# Designing a minibinder against RsmD

The target was the 16S rRNA (guanine(966)-N(2))-methyltransferase RsmD from Tindallia.

Target sequence: MRVISGSAKGHPLNVPKGSAVRPTTGRVKEGIFSSIQQIIHSSIVVDLFAGSGGLGIECLSRNAEHTYFVEWSVDHVRCIQSNLEKTKLYDNATIIQRDVNSAILWLYKNKVKANLIFMDPPYEKELITSTLELLARYDILTNDGIIVAEHKKSEIPTKEMGEMILFKQKKYGDIIVSYYRKGE

Starting binder sequence: QTIGEILKELLELLKKALEEAKDPKQKEFLKEDIEMVEYLIKEAENDKTHKILIKALFEELFRIIEKMKKRGETDIDVEEVIKLQKALDKQ

Predicted structure:
């Protein structure tokens, strides 16, 4: 897996060994970044299911101001740290080694407001709706912010949760990327 | 047993773990969890409940206690944590 664009373009990224989480494919990653590229520069990013850090690191390479990487696994955290060092992006990163649910409350209490939130949970766990419930209660999204959720087409995400409204979906075979924003 | 009562018991276990912890990073983590549980106790007074978040905090404490027991730092009984997790599931 490689950084597609920006200051770290072409750098290979390590992936955790034995992970059940599938990396986002290059085609899906390109599609996501084509859809959000206009808001990445100087943005605050939260990668709630960071894994290897691929999505969050891509944002940093494209001049995001800061990325919060949420990951509970020791091996995944070490992988993210290694990838940040290799790409020289560690000064603009915070790794939150917590369960995603406690991390959302932590971000909220620390007054983080993100322009971009990624949700790329393990497909078999169907965590999109429950994570959106917490994000609706503990608001860490800017008024113009976007939530990007990657999921299988078999997982049907809610169309609304609190202020958040599903406004776009893109299909990549069996994978769907759903985009949420604040309505009204 | 109410969500608020379960949270107060979780808070007491977190405070005991903090008193016994030796590792500075683990102390910081526990202080943050204590603050989060205190916030959730206030929410429970207003009849707001987020079981999945509370379950995450119990899981974090359970893992911390296991690490501390391996290092001989605590005599906290993990069955106390498990009992509270079961009480939460029945809510």
């Amino acid at each position: 897996m490689r950084v597609i664009s920006g200051s770290a373009k072409g750098h290979p990224l390590n992936v955790p060994k034995g992970s059940a989480v599938r990396p986002t494919t290059g085609r899906v990653k390109e599609g996501i970044f084509s859809s959000i590229q206009q808001i990445i520069h100087s943005s605050i990013v939260v990668d709630l299911f960071a894994g290897s850090g691929g999505l969050g690191i891509e944002c940093l390479s494209r001049n995001a101001e800061h990325t919060y990487f949420v990951e509970w696994s020791v091996d995944h955290v070490r992988c993210i740290q290694s990838n940040l060092e290799k790409t020289k992006l560690y000064d603009n990163a915070t790794i939150i080694q917590r369960d995603v649910n406690s991390a959302i409350l932590w971000l909220y209490k620390n007054k983080v407001k993100a322009n971009l939130i990624f949700m790329d949970p393990p497909y078999e766990k169907e965590l999109i709706t429950s994570t959106l419930e917490l994000l609706a209660r503990y608001d860490i999204l800017t008024n113009d912010g976007i939530i990007v959720a990657e999921h299988k087409k078999s997982e049907i995400p809610t169309k609304e949760m609190g202020e958040m409204i599903l406004f776009k979906q893109k299909k990549y075979g069996d994978i769907i990327v759903s985009y949420y924003r604040k309505g009204e | 047993q109410t969500i608020g009562e379960i949270l107060k018991e979780l808070l007491e276990l977190l405070k005991k773990a903090l008193e016994e912890a030796k590792d500075p990073k683990q102390k910081e983590f526990l202080k943050e969890d204590i603050e989060m549980v205190e916030y959730l106790i206030k929410e429970a007074e207003n009849d707001k409940t987020h079981k999945i978040l509370i379950k995450a905090l119990f899981e974090e404490l359970f893992r911390i206690i296991e690490k501390m027991k391996k290092r001989g730092e605590t005599d906290i009984d993990v069955e106390e944590v498990i009992k509270l997790q079961k009480a939460l599931d029945k809510q």

All structures and binding outcomes described here were predicted from models of the complex, and none was measured.

## Helix 2 and target R98

The first design carried the binder substitution D33S and came out far behind the starting sequence in the prediction. D33, on helix 2, had formed a salt bridge with target R98, and with serine there the binder could not be placed reliably. Losing the negative charge probably removed an anchor that this version of the binder needed. The starting sequence remained the template, meaning the best design so far and the basis for the next.

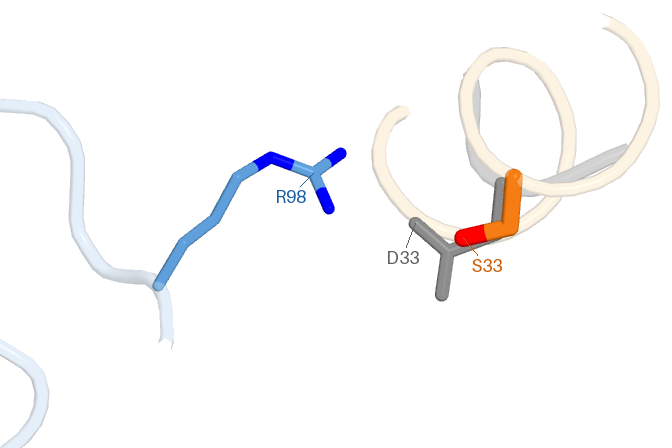
D33S near target R98, overlaid on the template's pose, with the old side chain in gray, the new one in orange and target residues in blue. Throughout, dashed lines are the polar contacts of just the one model drawn; the description keeps to bonds found in a majority of the models.

With E32S and A56S together, computed binding fell steeply, and the binder's position was again uncertain. E32, on helix 2, had made a salt bridge to target R98 and both hydrogen bonded to and lay against target W106. A56, on helix 3, had rested against target D99. Serine lacks the reach and charge of glutamate and is more polar than alanine, so either substitution could have been responsible. Neither was kept.

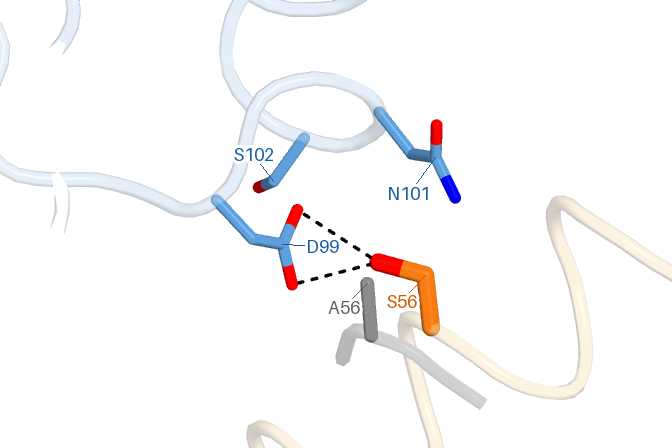
A56S beside target D99, N101 and S102.

F29Y, on helix 2, was computed to be favorable. The phenylalanine had lain against target W72 and R98. Tyrosine gave up the W72 contact but stayed against R98 and added a hydrogen bond to the backbone of target Q97. Elsewhere, binder K48 gained a salt bridge with target E133. The new hydroxyl plausibly helped by fixing the ring to a polar group on the target's main chain. This design became the template.

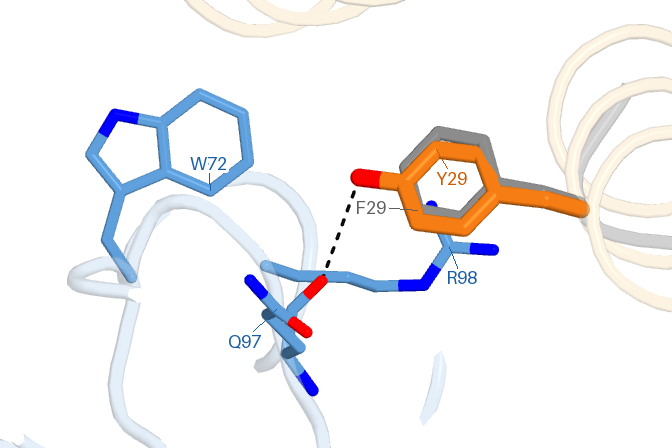
F29Y with target W72, Q97 and R98.

## The start of helix 3 and the preceding loop

L53D made the modelled interaction much weaker and was discarded. L53, on helix 3, had nestled among target N101, L105, L134 and Y138, whereas the aspartate design had no well-defined binding arrangement. This patch is largely nonpolar, and a carboxylate buried there would likely lose its water without finding a compensating charge.

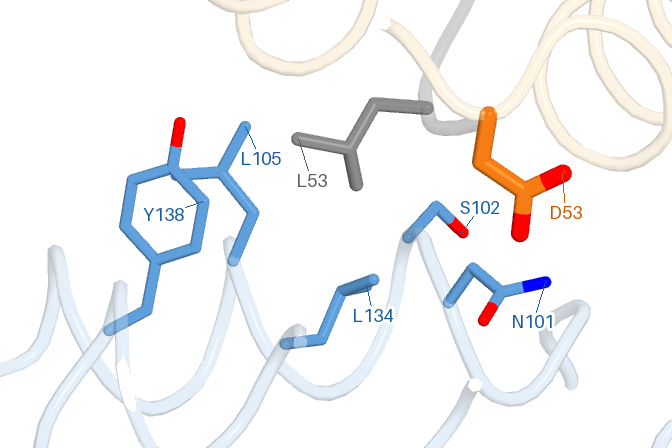
L53D overlaid on the template's pose, among target N101, S102, L105, L134 and Y138.

The T49V design also finished far behind the template in the prediction, so threonine stayed. T49, near the start of helix 3, had touched target L134, and with valine no dependable placement emerged. That contact does not explain the result, since valine is similar in size and should suit a leucine neighbor. The threonine hydroxyl may have helped to organize the beginning of the helix.

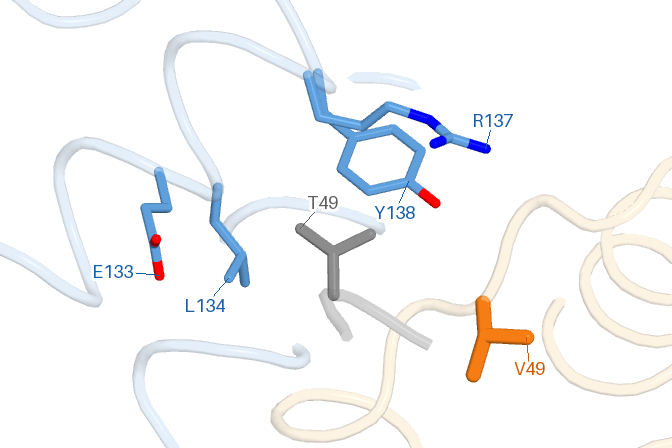
T49V overlaid on the template's pose, near target E133, L134, R137 and Y138.

Combining D47E with K48L was computed to be strongly unfavorable. D47, in the loop, had formed a salt bridge with target R137, but the longer glutamate held no lasting contact with the target. K48, on helix 3, had paired with target E133, which the uncharged leucine only grazed. The loss of these neighboring charge pairs probably loosened this end of the interface, although the share due to each substitution could not be separated. The template was unchanged.

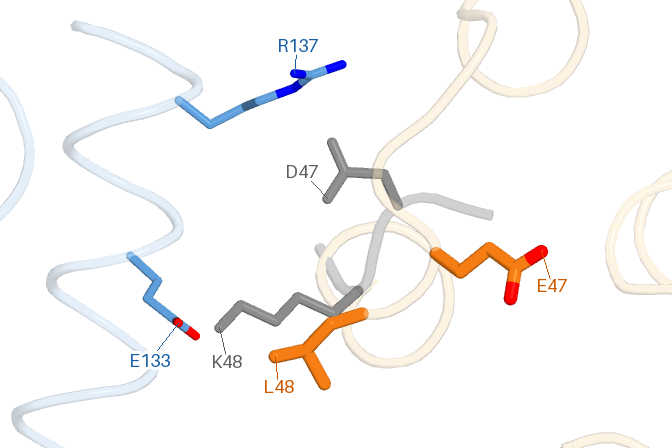
K48L and D47E with target E133 and R137.

## Side chains around target W72, R98 and W106

Computed binding dropped sharply when Y29W was paired with R63L, and both were set aside. Binder Y29 had hydrogen bonded to the backbone of target Q97 and leaned on R98. R63, on helix 3, had hydrogen bonded to the backbone of target W72 and lain against that residue. Tryptophan is bulkier than tyrosine and places its donor differently, while the leucine side chain cannot hydrogen bond at all. Either change might account for the model's failure to settle on a complex.

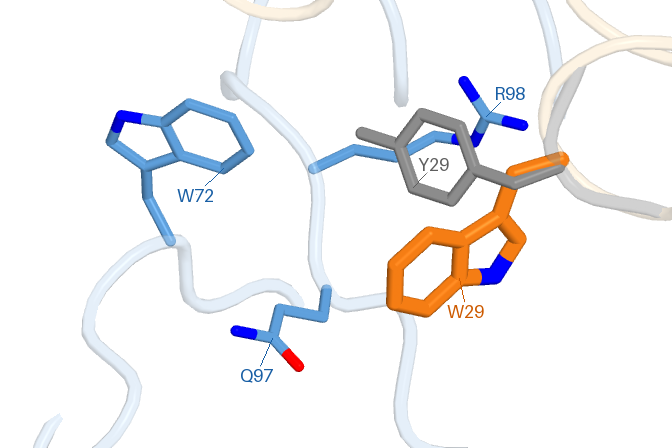
Y29W overlaid on the template's pose, beside target W72, Q97 and R98.

E32A, made alone, weakened the modelled interaction greatly and left the docking uncertain. Alanine could supply neither the salt bridge to target R98 nor the hydrogen bond to W106, and it offered little surface to the tryptophan. The result suggested that losing E32 could by itself have explained the earlier outcome of E32S with A56S. Glutamate was retained.

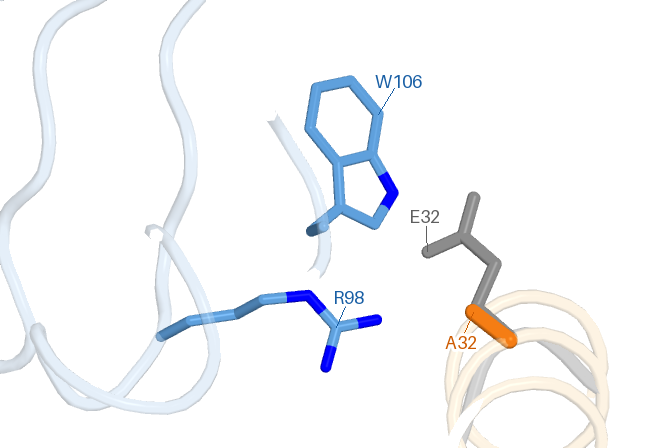
E32A overlaid on the template's pose, with target R98 and W106.

Y29L came out far behind in the prediction and was not carried forward. Where tyrosine had engaged target Q97 and R98, leucine made no persistent contact, and the binder shifted. Binder E32 lost its hydrogen bond to target W106, binder Y39 left target K109, and binder I52 left target L134. An aromatic ring against R98, which phenylalanine had also provided, therefore seemed to help align the whole interface.

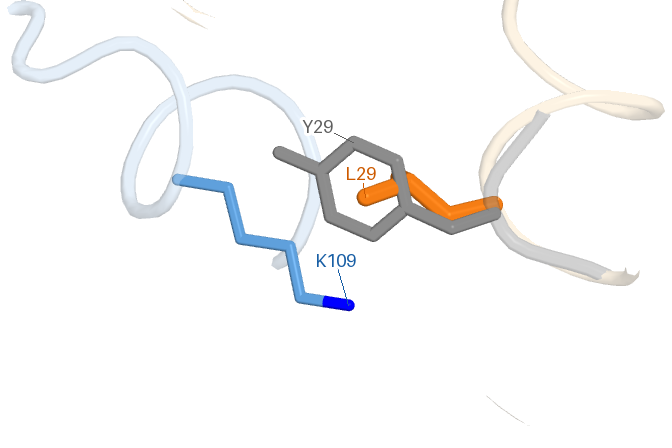
Y29L, with the earlier binder overlaid on the new pose and target K109 drawn.

The substitution E60D, on helix 3, was computed to be highly unfavorable. E60 had formed a salt bridge with target R98, hydrogen bonded to target S102 and the D99 backbone, and touched target W72. The aspartate design could not be positioned with any certainty. Aspartate keeps the charge but is one methylene shorter, so this network apparently depended on reach. The template kept E60.

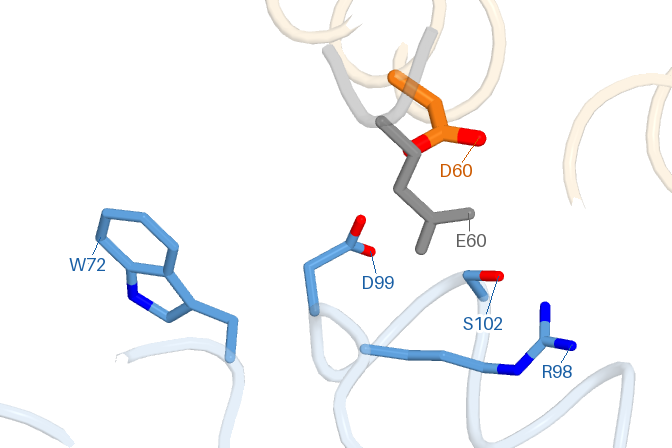
E60D among target W72, R98, D99 and S102.

## Helix 3 opposite target D99

With A56R, computed binding went down by a wide margin. Binder A56 had sat directly against target D99, and the arginine design yielded no trustworthy complex. A positive charge might seem a natural partner for aspartate, but the helix probably approached too closely to accommodate so long a side chain. Alanine remained.

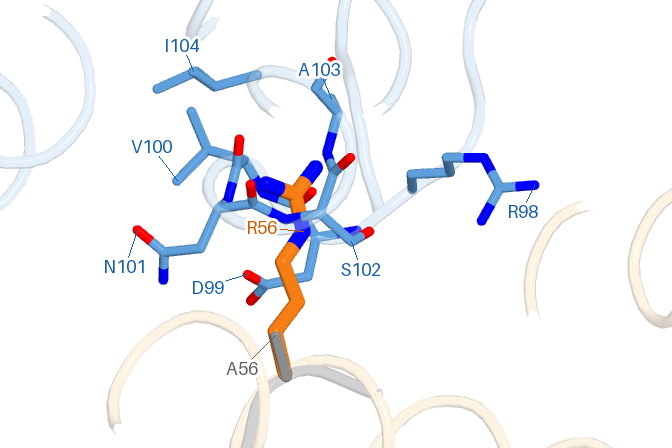
A56R overlaid on the template's pose, beside target residues R98 through I104.

A56H likewise left the modelled interaction far weaker and was rejected. The alanine's close fit against target D99 gave way to an ill-defined complex. Histidine is shorter than arginine and mostly neutral, but its rigid ring is still much larger than a methyl group, which again pointed to a shortage of room.

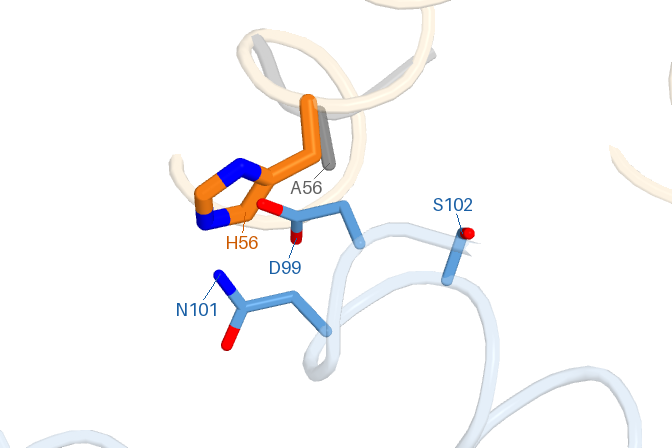
A56H overlaid on the template's pose, with target D99, N101 and S102.

A design bearing both A56V and E60D fell far behind the template in the prediction, with no reliable placement. It put a branched side chain where alanine had met target D99 and shortened the acid that had reached target R98, D99 and S102. Because E60D had been very unfavorable alone, this design said little about valine itself. Neither substitution was adopted.

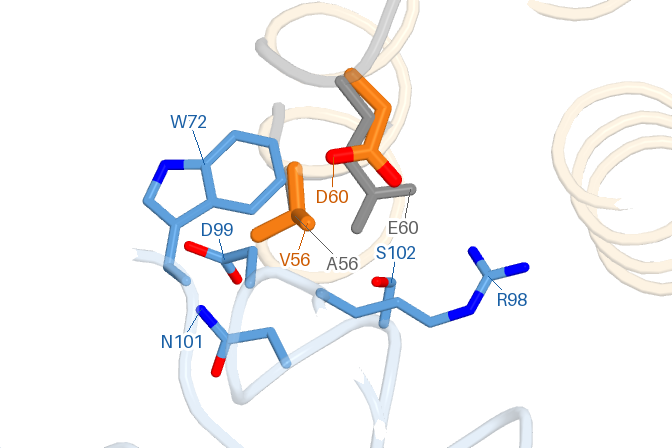
E60D and A56V overlaid on the template's pose, near target W72, R98, D99, N101 and S102.

## The binding face of helix 2

Y39F together with D75T strengthened the modelled interaction. Y39, on helix 2, had lain against target L105 and K109. Phenylalanine preserved those contacts and also met target Y138, perhaps because a ring without the hydroxyl settled more easily into this nonpolar patch. Position 75, in a binder loop, had no consistent target contact as either aspartate or threonine. Y39F thus offered the more direct explanation, but it was never tested alone, and D75T could have acted through the binder's fold or net charge. Both entered the template.

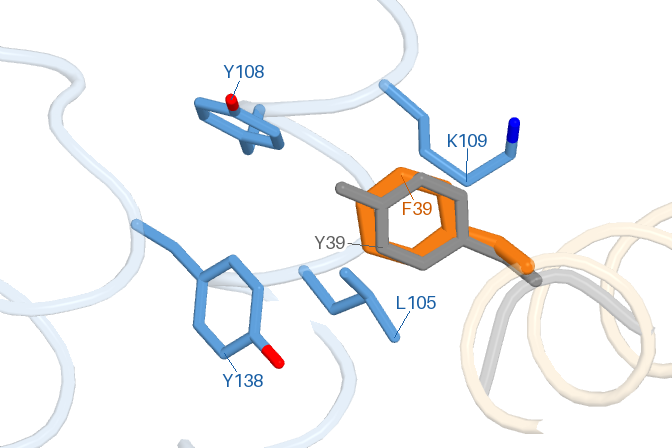
Y39F with target L105, Y108, K109 and Y138.

D33S was then made on this template, and computed binding went up. Serine replaced the salt bridge to target R98 with a hydrogen bond. The backbone of binder Y29 gained a hydrogen bond to R98, binder M36 came against the same arginine, and binder L57 met target S102, while binder L53 lost contact with target L134. The design became the new template.

The same substitution had been very unfavorable in the starting sequence, which lacked F29Y, Y39F and D75T. Possibly those changes secured the binder well enough to make the charge of D33 dispensable, allowing the smaller serine to let helix 2 close around target R98.

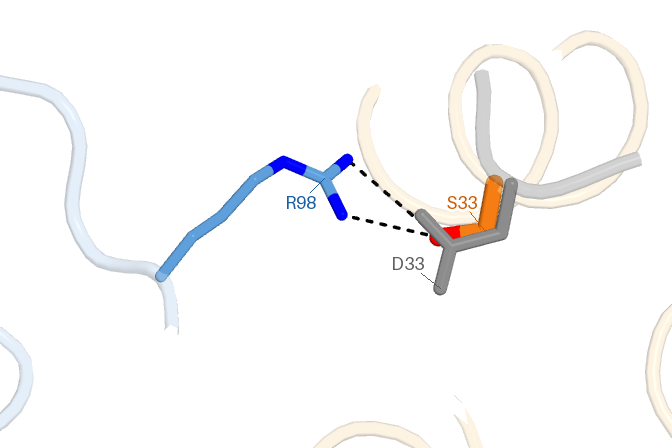
D33S beside target R98.

## What the target asks of a binder

The best design overall carried F29Y, D33S, Y39F and D75T. It came out far ahead of the starting sequence in the prediction, and its interface was modelled with confidence.

Final binder sequence: QTIGEILKELLELLKKALEEAKDPKQKEYLKESIEMVEFLIKEAENDKTHKILIKALFEELFRIIEKMKKRGETTIDVEEVIKLQKALDKQ

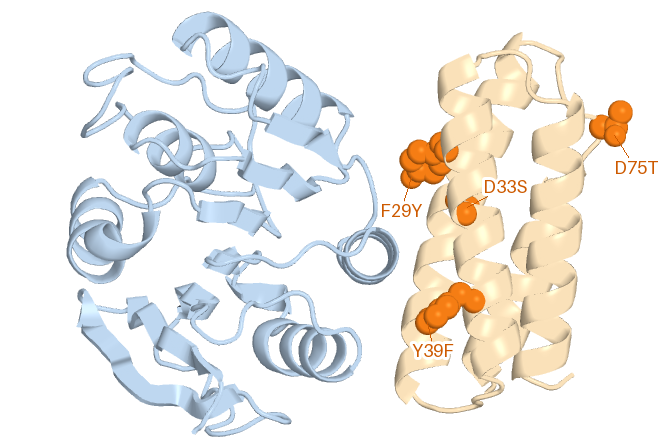
The final complex, with the target in pale blue, the binder in pale orange and side chains that differ from the start as orange spheres.

Around target R98, the predictions favored an aromatic ring at binder position 29, preferably a tyrosine able to reach the Q97 backbone. They also favored glutamates at 32 and 60, which paired with R98 while hydrogen bonding to neighboring target residues. Serine was preferred at 33 only after the other retained substitutions were present.

Against the patch around target L105 and Y138, the favored design placed nonpolar side chains: M36, F39, L40 and L53. Nearby, binder E43 and D47 paired with target R137, and binder K48 with target E133. The predictions also preferred threonine to valine at binder position 49 and a small alanine at 56.

The changes they argued against were burying an acid at 53, adding bulk at 56, shortening E60, stripping back E32, replacing the ring at 29 with leucine, and disrupting the charge pairs at 47 and 48 together.